# Antibody Fv variants against a DUF3489 domain-containing protein

The target is a DUF3489 domain-containing protein from Sphingomonadaceae.

Target sequence: MDDIQQTTESVSEAPAPARPSKAAAVIKLLSRNRGATLADIMEATHWQAHSARAFLSGVRKKRELLKEARRTGETSYRLAN

Starting Fv, numbered sequentially along each chain: VH: QVQLQESGPGLVKPSETLSLTCTVSGFSVEYRALHWVRQAPGKGLEWLGVIDRNGRTQYNTPFTSRLTISVDTSKNQFSLKLSSVTAADTAVYYCAREADDAFDHWGQGTLVTVSS VL: EIVLTQSPDFQSVTPKEKVTITCRASQSVDEYLHWYQQKPDQSPKLLIKHISELESGIPSRFSGSGSGTDFTLTINSLEAEDAATYYCQQLLGSPLTFGQGTKLEIK

Co-folded model of the target and the binder:
Amino acid sequence: MDDIQQTTESVSEAPAPARPSKAAAVIKLLSRNRGATLADIMEATHWQAHSARAFLSGVRKKRELLKEARRTGETSYRLAN
Amino acid sequence: QVQLQESGPGLVKPSETLSLTCTVSGFSVEYRALHWVRQAPGKGLEWLGVIDRNGRTQYNTPFTSRLTISVDTSKNQFSLKLSSVTAADTAVYYCAREADDAFDHWGQGTLVTVSS
Amino acid sequence: EIVLTQSPDFQSVTPKEKVTITCRASQSVDEYLHWYQQKPDQSPKLLIKHISELESGIPSRFSGSGSGTDFTLTINSLEAEDAATYYCQQLLGSPLTFGQGTKLEIK
Repeated sequence: MDDIQQTTESVSEAPAPARPSKAAAVIKLLSRNRGATLADIMEATHWQAHSARAFLSGVRKKRELLKEARRTGETSYRLAN
Repeated sequence: QVQLQESGPGLVKPSETLSLTCTVSGFSVEYRALHWVRQAPGKGLEWLGVIDRNGRTQYNTPFTSRLTISVDTSKNQFSLKLSSVTAADTAVYYCAREADDAFDHWGQGTLVTVSS
Repeated sequence: EIVLTQSPDFQSVTPKEKVTITCRASQSVDEYLHWYQQKPDQSPKLLIKHISELESGIPSRFSGSGSGTDFTLTINSLEAEDAATYYCQQLLGSPLTFGQGTKLEIK
């Protein structure tokens, strides 16, 4: 699974991070059948909301990202495959 | 670290309004659904209601006419008001947050006794 | 309203024994079935979410299983500190409901 932050603006593949990145943690959450909400992403990464949204935007450029409403009014996001 | 803490009067007279506040730290109340649960002495857990991140509320059926849950984002707090209380409302009251479909953090609980 | 019925209501057990607690839902709850532990004079603590997912920090002697309407919490090799009341919970239907609880005591 490609790290989205490593593929921006370059035709060459960047080296993988030295340790599991926050980006990898988010991709793992998005790969669950129930996906992840913005709040889940923010807590896993300690990112602000705008950074979490920017990351999701970047993922969507390369992969299909599905949106689903949870019963609590939250939007969850998951990778289609 | 995620923490929730209930506060409010421990003694309330019958027919008056029980009012509690849950103070939250380690996350913003804006991002999670927030619940109230109570437990009468020696009894099980009873869900009272929820306020979601859009400000919408759902209340357990017996409480629909008496219960109000509200949020104050500037103080990172949410609140419970239960009107017209009786001795049957004597219980430990918990606030809890919902994350990943489960109540992953609970306050320590506060006992409210309804008595003259 | 979805009723959750636990069995047994009470069980006195010897340390190191295997304990099973069941939860039966009056209708299917899909994967929205969770287990909580409540020790005396403490707030509930999430043990297991979505039937079988162990919460971070919970000892591996706890496990959950089941599907649809029938669910089981298992404590493999009971420890003295596991004396508590255990509750199942469903979040599929409103109102959200808890089982009536199962109290475990240590002999």

All structures and outcomes below are computed predictions, and none has been checked by experiment.

## The VH loops and the target's acidic residues

The first variant, VH Arg32His with VH Asn54Lys, is predicted to bind more weakly than the starting design, which remains the baseline. In CDR-H1, Arg32 rests against target Ala39 and forms salt bridges with target Asp40, Glu43 and Glu74. Histidine, shorter and mostly neutral, only grazes Ala39. In CDR-H2, Lys54 loses the asparagine's marginal contact with target Gly73. The missing salt bridges seem the likelier cost.

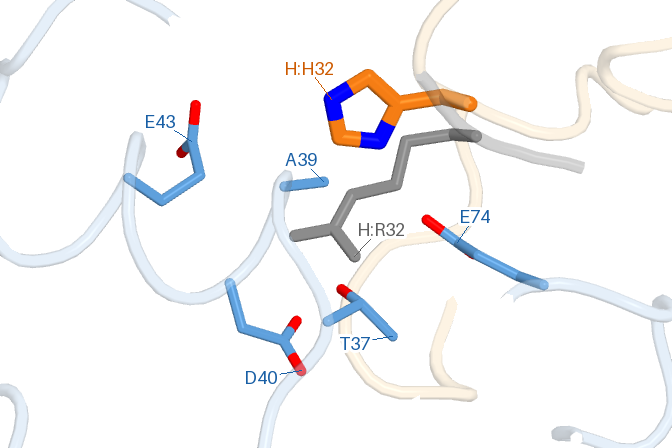
VH Arg32His, with the old side chain in gray, the new one in orange, and target residues including Asp40, Glu43 and Glu74 in blue. The close-ups each come from a single predicted structure, whose polar contacts are dashed; the discussion ignores those that don't recur across predictions.

Pairing VH Arg32Tyr with VL Leu96Val also lowers predicted affinity. Tyrosine keeps the contact with target Ala39 but offers no charge to the surrounding carboxylates, and VL position 96 has no stable target contact before or after. New contacts elsewhere, including VH Tyr31 against target Ala49, apparently do not compensate.

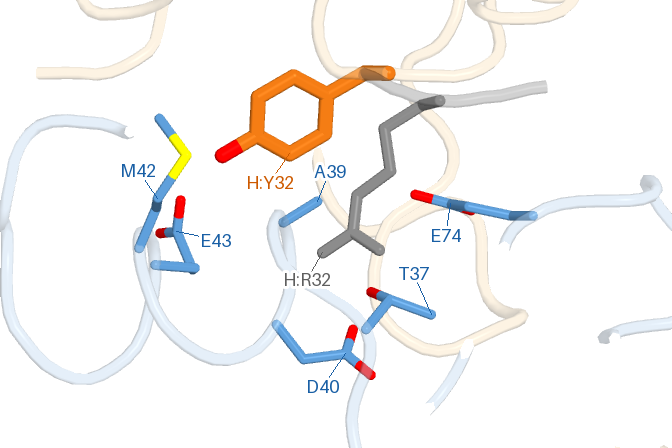
VH Arg32Tyr beside target Ala39, Asp40, Met42, Glu43 and Glu74.

VH Arg32Ala with VH Arg97Gln is predicted to be damaging. In the baseline, Arg97 of CDR-H3 joins VH Arg32 in pairing with Glu43 on a target helix. The variant cannot be placed reliably on the target, so its contacts are unknown, but withdrawing positive charge from this acidic patch is a plausible cause.

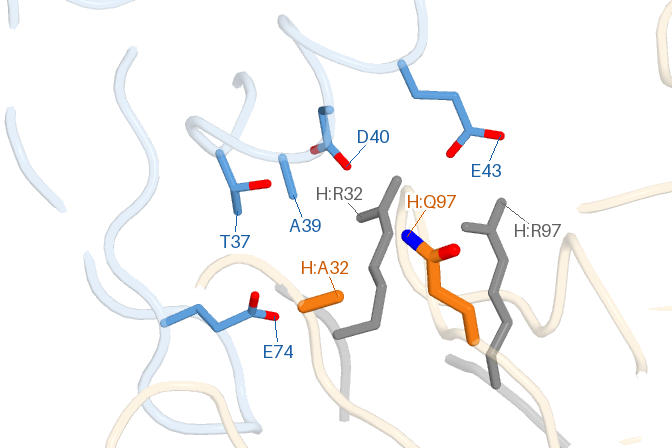
VH Arg32Ala and Arg97Gln with target Ala39, Asp40, Glu43 and Glu74.

VH Arg53Lys with VH Arg56Lys is predicted to bind more tightly and becomes the baseline. In CDR-H2, Arg53 lies against target Glu74, whereas Lys53 contacts Gly73 as well. Neither residue at VH position 56 engages the target consistently. VL His50 gains a hydrogen bond to target Arg34 as VH Asp100 loses its packing there, but the first two variants share that exchange. A better fit along the target strand may contribute, although neither substitution is tested alone.

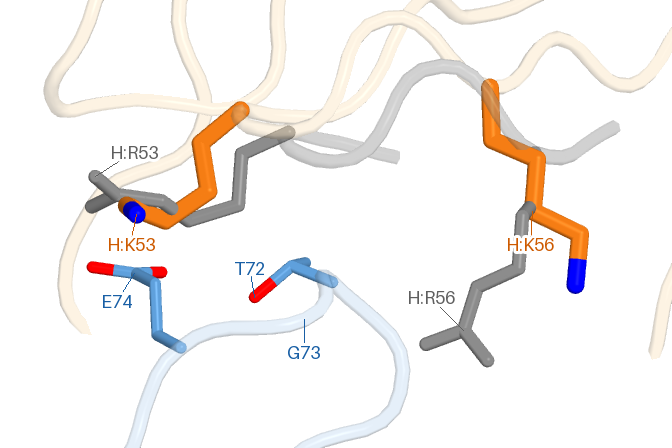
VH Arg53Lys and Arg56Lys with target Thr72, Gly73 and Glu74.

## VL and the target's loop arginines

With VL His50Trp and VL Leu91Glu, predicted affinity is much lower. Trp50 in CDR-L2 still lies against target Arg34 but lacks the histidine's hydrogen bond. Glu91 in CDR-L3 retains the backbone hydrogen bond to target Arg71 and adds packing and a salt bridge. However, the Fv shifts: VH Arg32 loses its salt bridge to target Glu74, and VH Ala33 and Asp52 leave target Thr72. A locally attractive charge pair thus seems to be outweighed by losses across the interface.

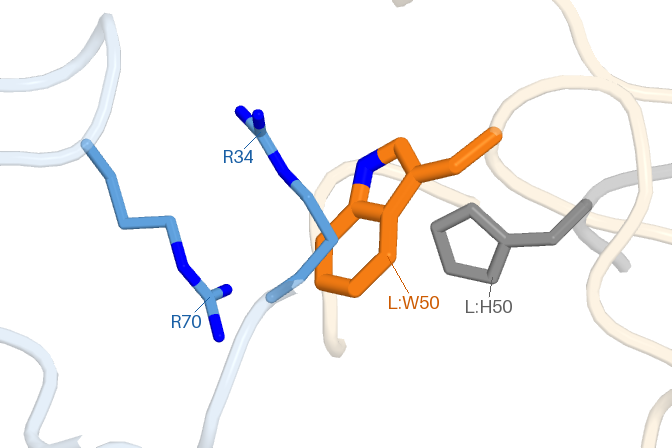
VL His50Trp with target Arg34 and Arg70.

The combination of VL Lys49Phe and VL Leu91Val is predicted to bind more weakly. Framework Lys49 sits near the like-charged target Arg34, and phenylalanine replaces that potential repulsion with packing. Val91 keeps the backbone hydrogen bond to target Arg71 and also rests against it. Although VH Asp100 and Asp101 gain salt bridges, the same VH contacts with target Thr72 and Glu74 disappear, which may explain the net loss.

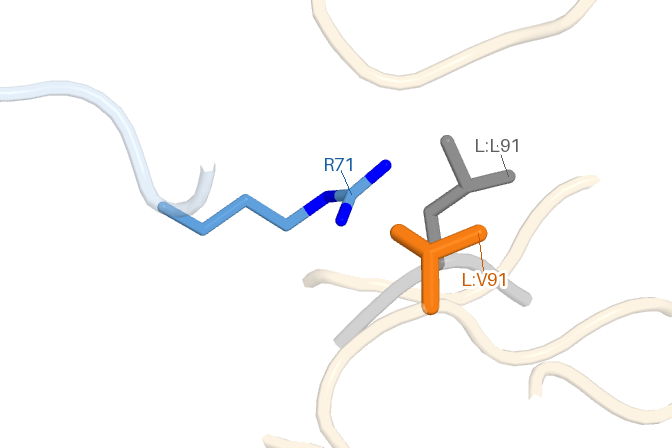
VL Leu91Val beside target Arg71.

## CDR-H1 and CDR-H3

VH Tyr31Trp together with VH Arg32Tyr is predicted to be severely damaging. In the baseline, Tyr31 leans on target Met42, a favorable pairing of aromatic ring and methionine. The variant enlarges this ring and removes the neighboring positive charge. No dependable binding arrangement emerges, so any steric cost cannot be separated from the electrostatic one.

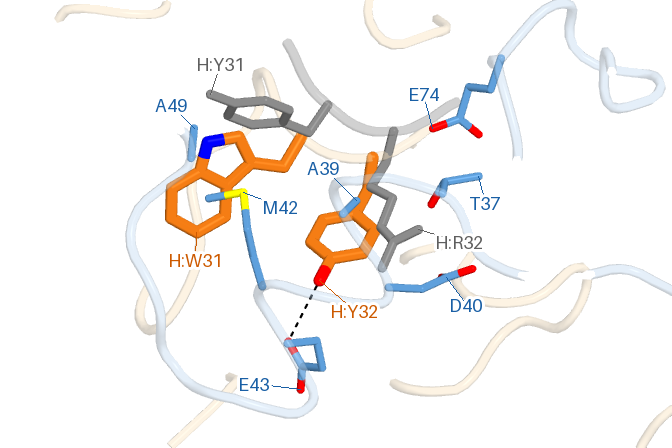
VH Tyr31Trp and Arg32Tyr with target Asp40, Met42, Glu43, Ala49 and Glu74.

Predicted affinity is lower for VH Phe27Ser with VH Tyr31Gln. Ser27 gives up the phenylalanine's faint contact with target Glu43, while Gln31 loses the packing against target Met42 and only brushes Glu43. The Fv moves, again breaking the contacts of VH Arg32 with target Glu74 and of VH Ala33 and Asp52 with target Thr72, though VH Lys53 and Asp100 gain salt bridges. One or both aromatic rings may help hold CDR-H1 in position.

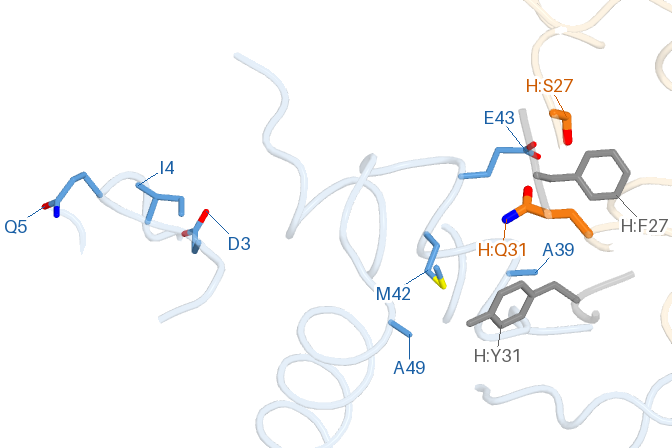
VH Phe27Ser and Tyr31Gln with target residues including Gln5, Met42, Glu43 and Ala49.

The variant carrying VH Phe27Leu and VH Arg97Asn is predicted to bind far more weakly. Its position on the target is uncertain. Phe27 makes little direct contact in the baseline, so removal of the Arg97 charge opposite target Glu43 is the more obvious explanation, but an effect on loop shape remains possible.

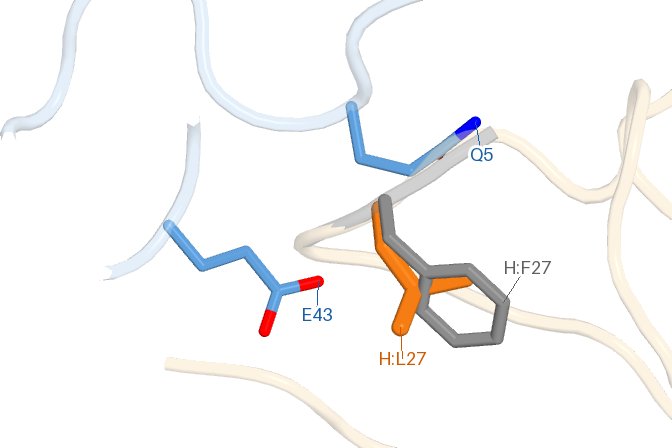
VH Phe27Leu, overlaid on the baseline pose, with target Gln5 and Glu43.

Combining VH Arg97Asn with VH Glu98Arg also greatly lowers predicted affinity. These adjacent residues serve opposite charges in the baseline: Arg97 pairs with target Glu43, while Glu98 pairs with target Arg71 and contacts Thr72. The variant yields no reliable complex, plausibly because it neutralizes the former position and sets a positive charge against Arg71 at the latter.

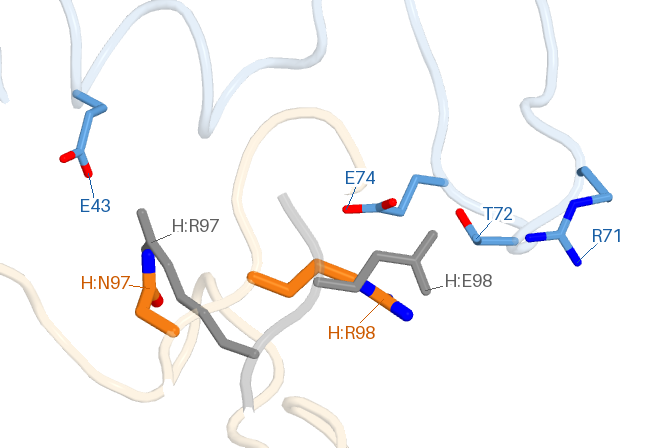
VH Arg97Asn and Glu98Arg with target Glu43, Arg71, Thr72 and Glu74.

## CDR-H2 and target Thr72 to Glu74

VH Lys53Arg with VL Leu91Thr is predicted to be advantageous, and both substitutions enter the baseline. Arg53 retains the contacts with target Gly73 and Glu74 and adds a main-chain hydrogen bond to the backbone of target Thr72. The smaller, polar Thr91 preserves the backbone bond to target Arg71. In addition, VL Leu96 now meets Arg71, and VH Asp100 pairs with target Arg70. The starting design has Arg53 without the Thr72 bond, suggesting that this bond depends on the surrounding sequence.

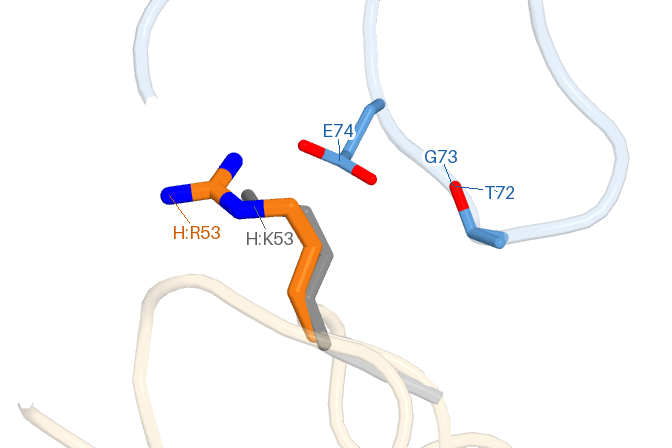
VH Lys53Arg beside target Thr72, Gly73 and Glu74.

Predicted affinity is higher again with VH Phe27Tyr and VH Arg53Lys, and this variant becomes the baseline. Lys53 makes the same contacts as the arginine, including the backbone bond to target Thr72. Tyr27 has no persistent target contact, where phenylalanine grazes target Glu43. The contacts do not explain this gain.

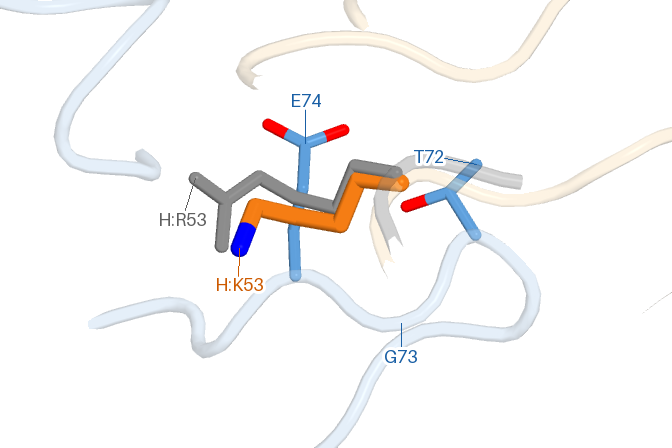
VH Arg53Lys beside target Thr72, Gly73 and Glu74.

## The target helix and the neighboring basic patch

VH Arg32Tyr with VH Asp100Trp is predicted to bind much more weakly. Although near the like-charged target Asp40, Asp100 forms salt bridges with target Arg32, Arg34 and Arg70 in the baseline. The variant has no well-defined binding mode, probably because neutral rings replace the charges that complement both the acidic and the basic patch.

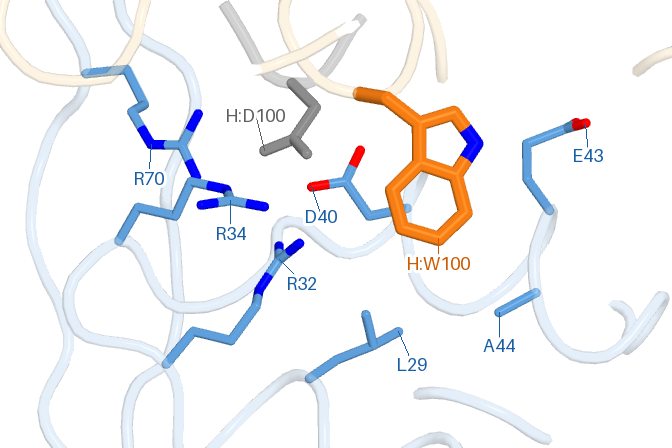
VH Asp100Trp with target Arg32, Arg34, Asp40 and Arg70.

Introducing VH Tyr31Gln and VL Lys49Tyr is predicted to be strongly damaging. The first removes the ring that contacts target Met42, and the second removes a positive charge near target Arg32 and Arg34. Any relief of repulsion appears insufficient, but without a trustworthy model of the complex the loss cannot be traced to particular contacts.

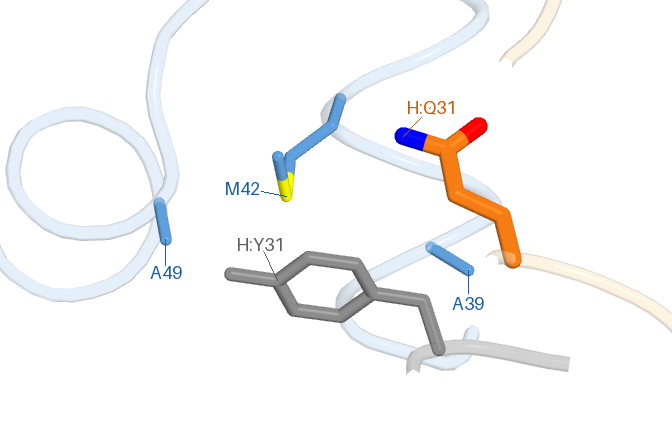
VH Tyr31Gln with target Ala39, Met42 and Ala49.

For VH Arg32Tyr with VH Lys53Arg, predicted affinity is far lower. Tyr32 contacts target Ala39 and Glu43 and hydrogen-bonds to the latter, but the arginine's salt bridges are gone. Arg53 contacts only target Glu74, losing Gly73 and the backbone bond to Thr72. VH Ala33 and Asp52 also leave Thr72, and VH Asn54 loses its hydrogen bond to the Gly73 backbone. Because an earlier baseline accommodates Arg53, the tyrosine is the likelier source of the disruption.

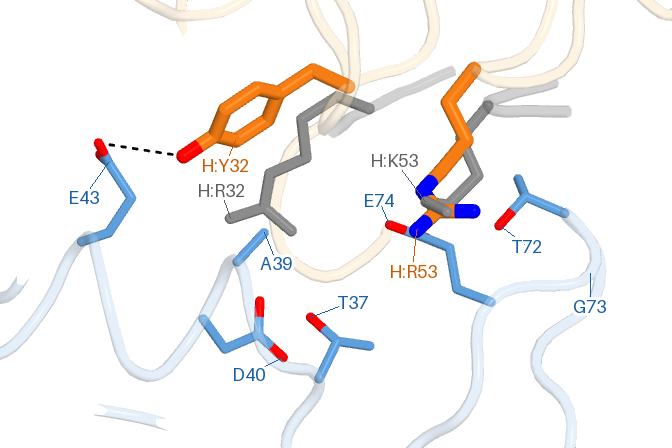
VH Arg32Tyr and Lys53Arg with target Ala39, Asp40, Glu43, Thr72, Gly73 and Glu74.

## The interface as a whole

The best design carries VH Phe27Tyr, Arg53Lys and Arg56Lys together with VL Leu91Thr, and is predicted to bind much more tightly than the starting Fv.

Final sequence: VH: QVQLQESGPGLVKPSETLSLTCTVSGYSVEYRALHWVRQAPGKGLEWLGVIDKNGKTQYNTPFTSRLTISVDTSKNQFSLKLSSVTAADTAVYYCAREADDAFDHWGQGTLVTVSS VL: EIVLTQSPDFQSVTPKEKVTITCRASQSVDEYLHWYQQKPDQSPKLLIKHISELESGIPSRFSGSGSGTDFTLTINSLEAEDAATYYCQQTLGSPLTFGQGTKLEIK

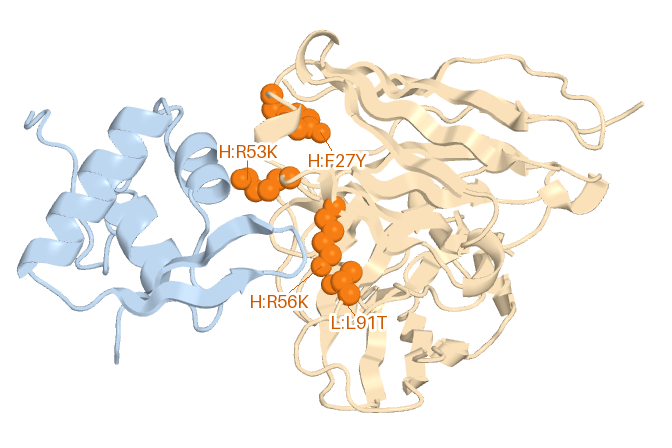
The final complex, with the target in pale blue, the Fv in pale orange, and side chains that differ from the start as orange spheres.

The predictions favor a binder that complements both charged patches. Arginines at VH positions 32 and 97 meet the acidic patch of target Asp40, Glu43 and Glu74. Carboxylates at VH Glu98, Asp100 and Asp101 and at VL Glu53 meet the basic patch of target Arg32, Arg34, Arg70 and Arg71. Around these, the favored design keeps VH Tyr31 against target Met42 and VL His50 hydrogen-bonded to target Arg34.

The predictions also favor a close fit along target Arg71 to Glu74, supplied by VH Ala33, Asp52 and Asn54, lysine or arginine at VH position 53, and VL Thr91 and Leu96. Because every variant changes a pair of residues, preferences at single positions remain inferences. With that limit, the predictions argue against neutralizing or reversing the paired VH charges, replacing VH Tyr31 with glutamine or tryptophan, and gaining local VL contacts at the expense of the VH contacts with target Thr72 and Glu74.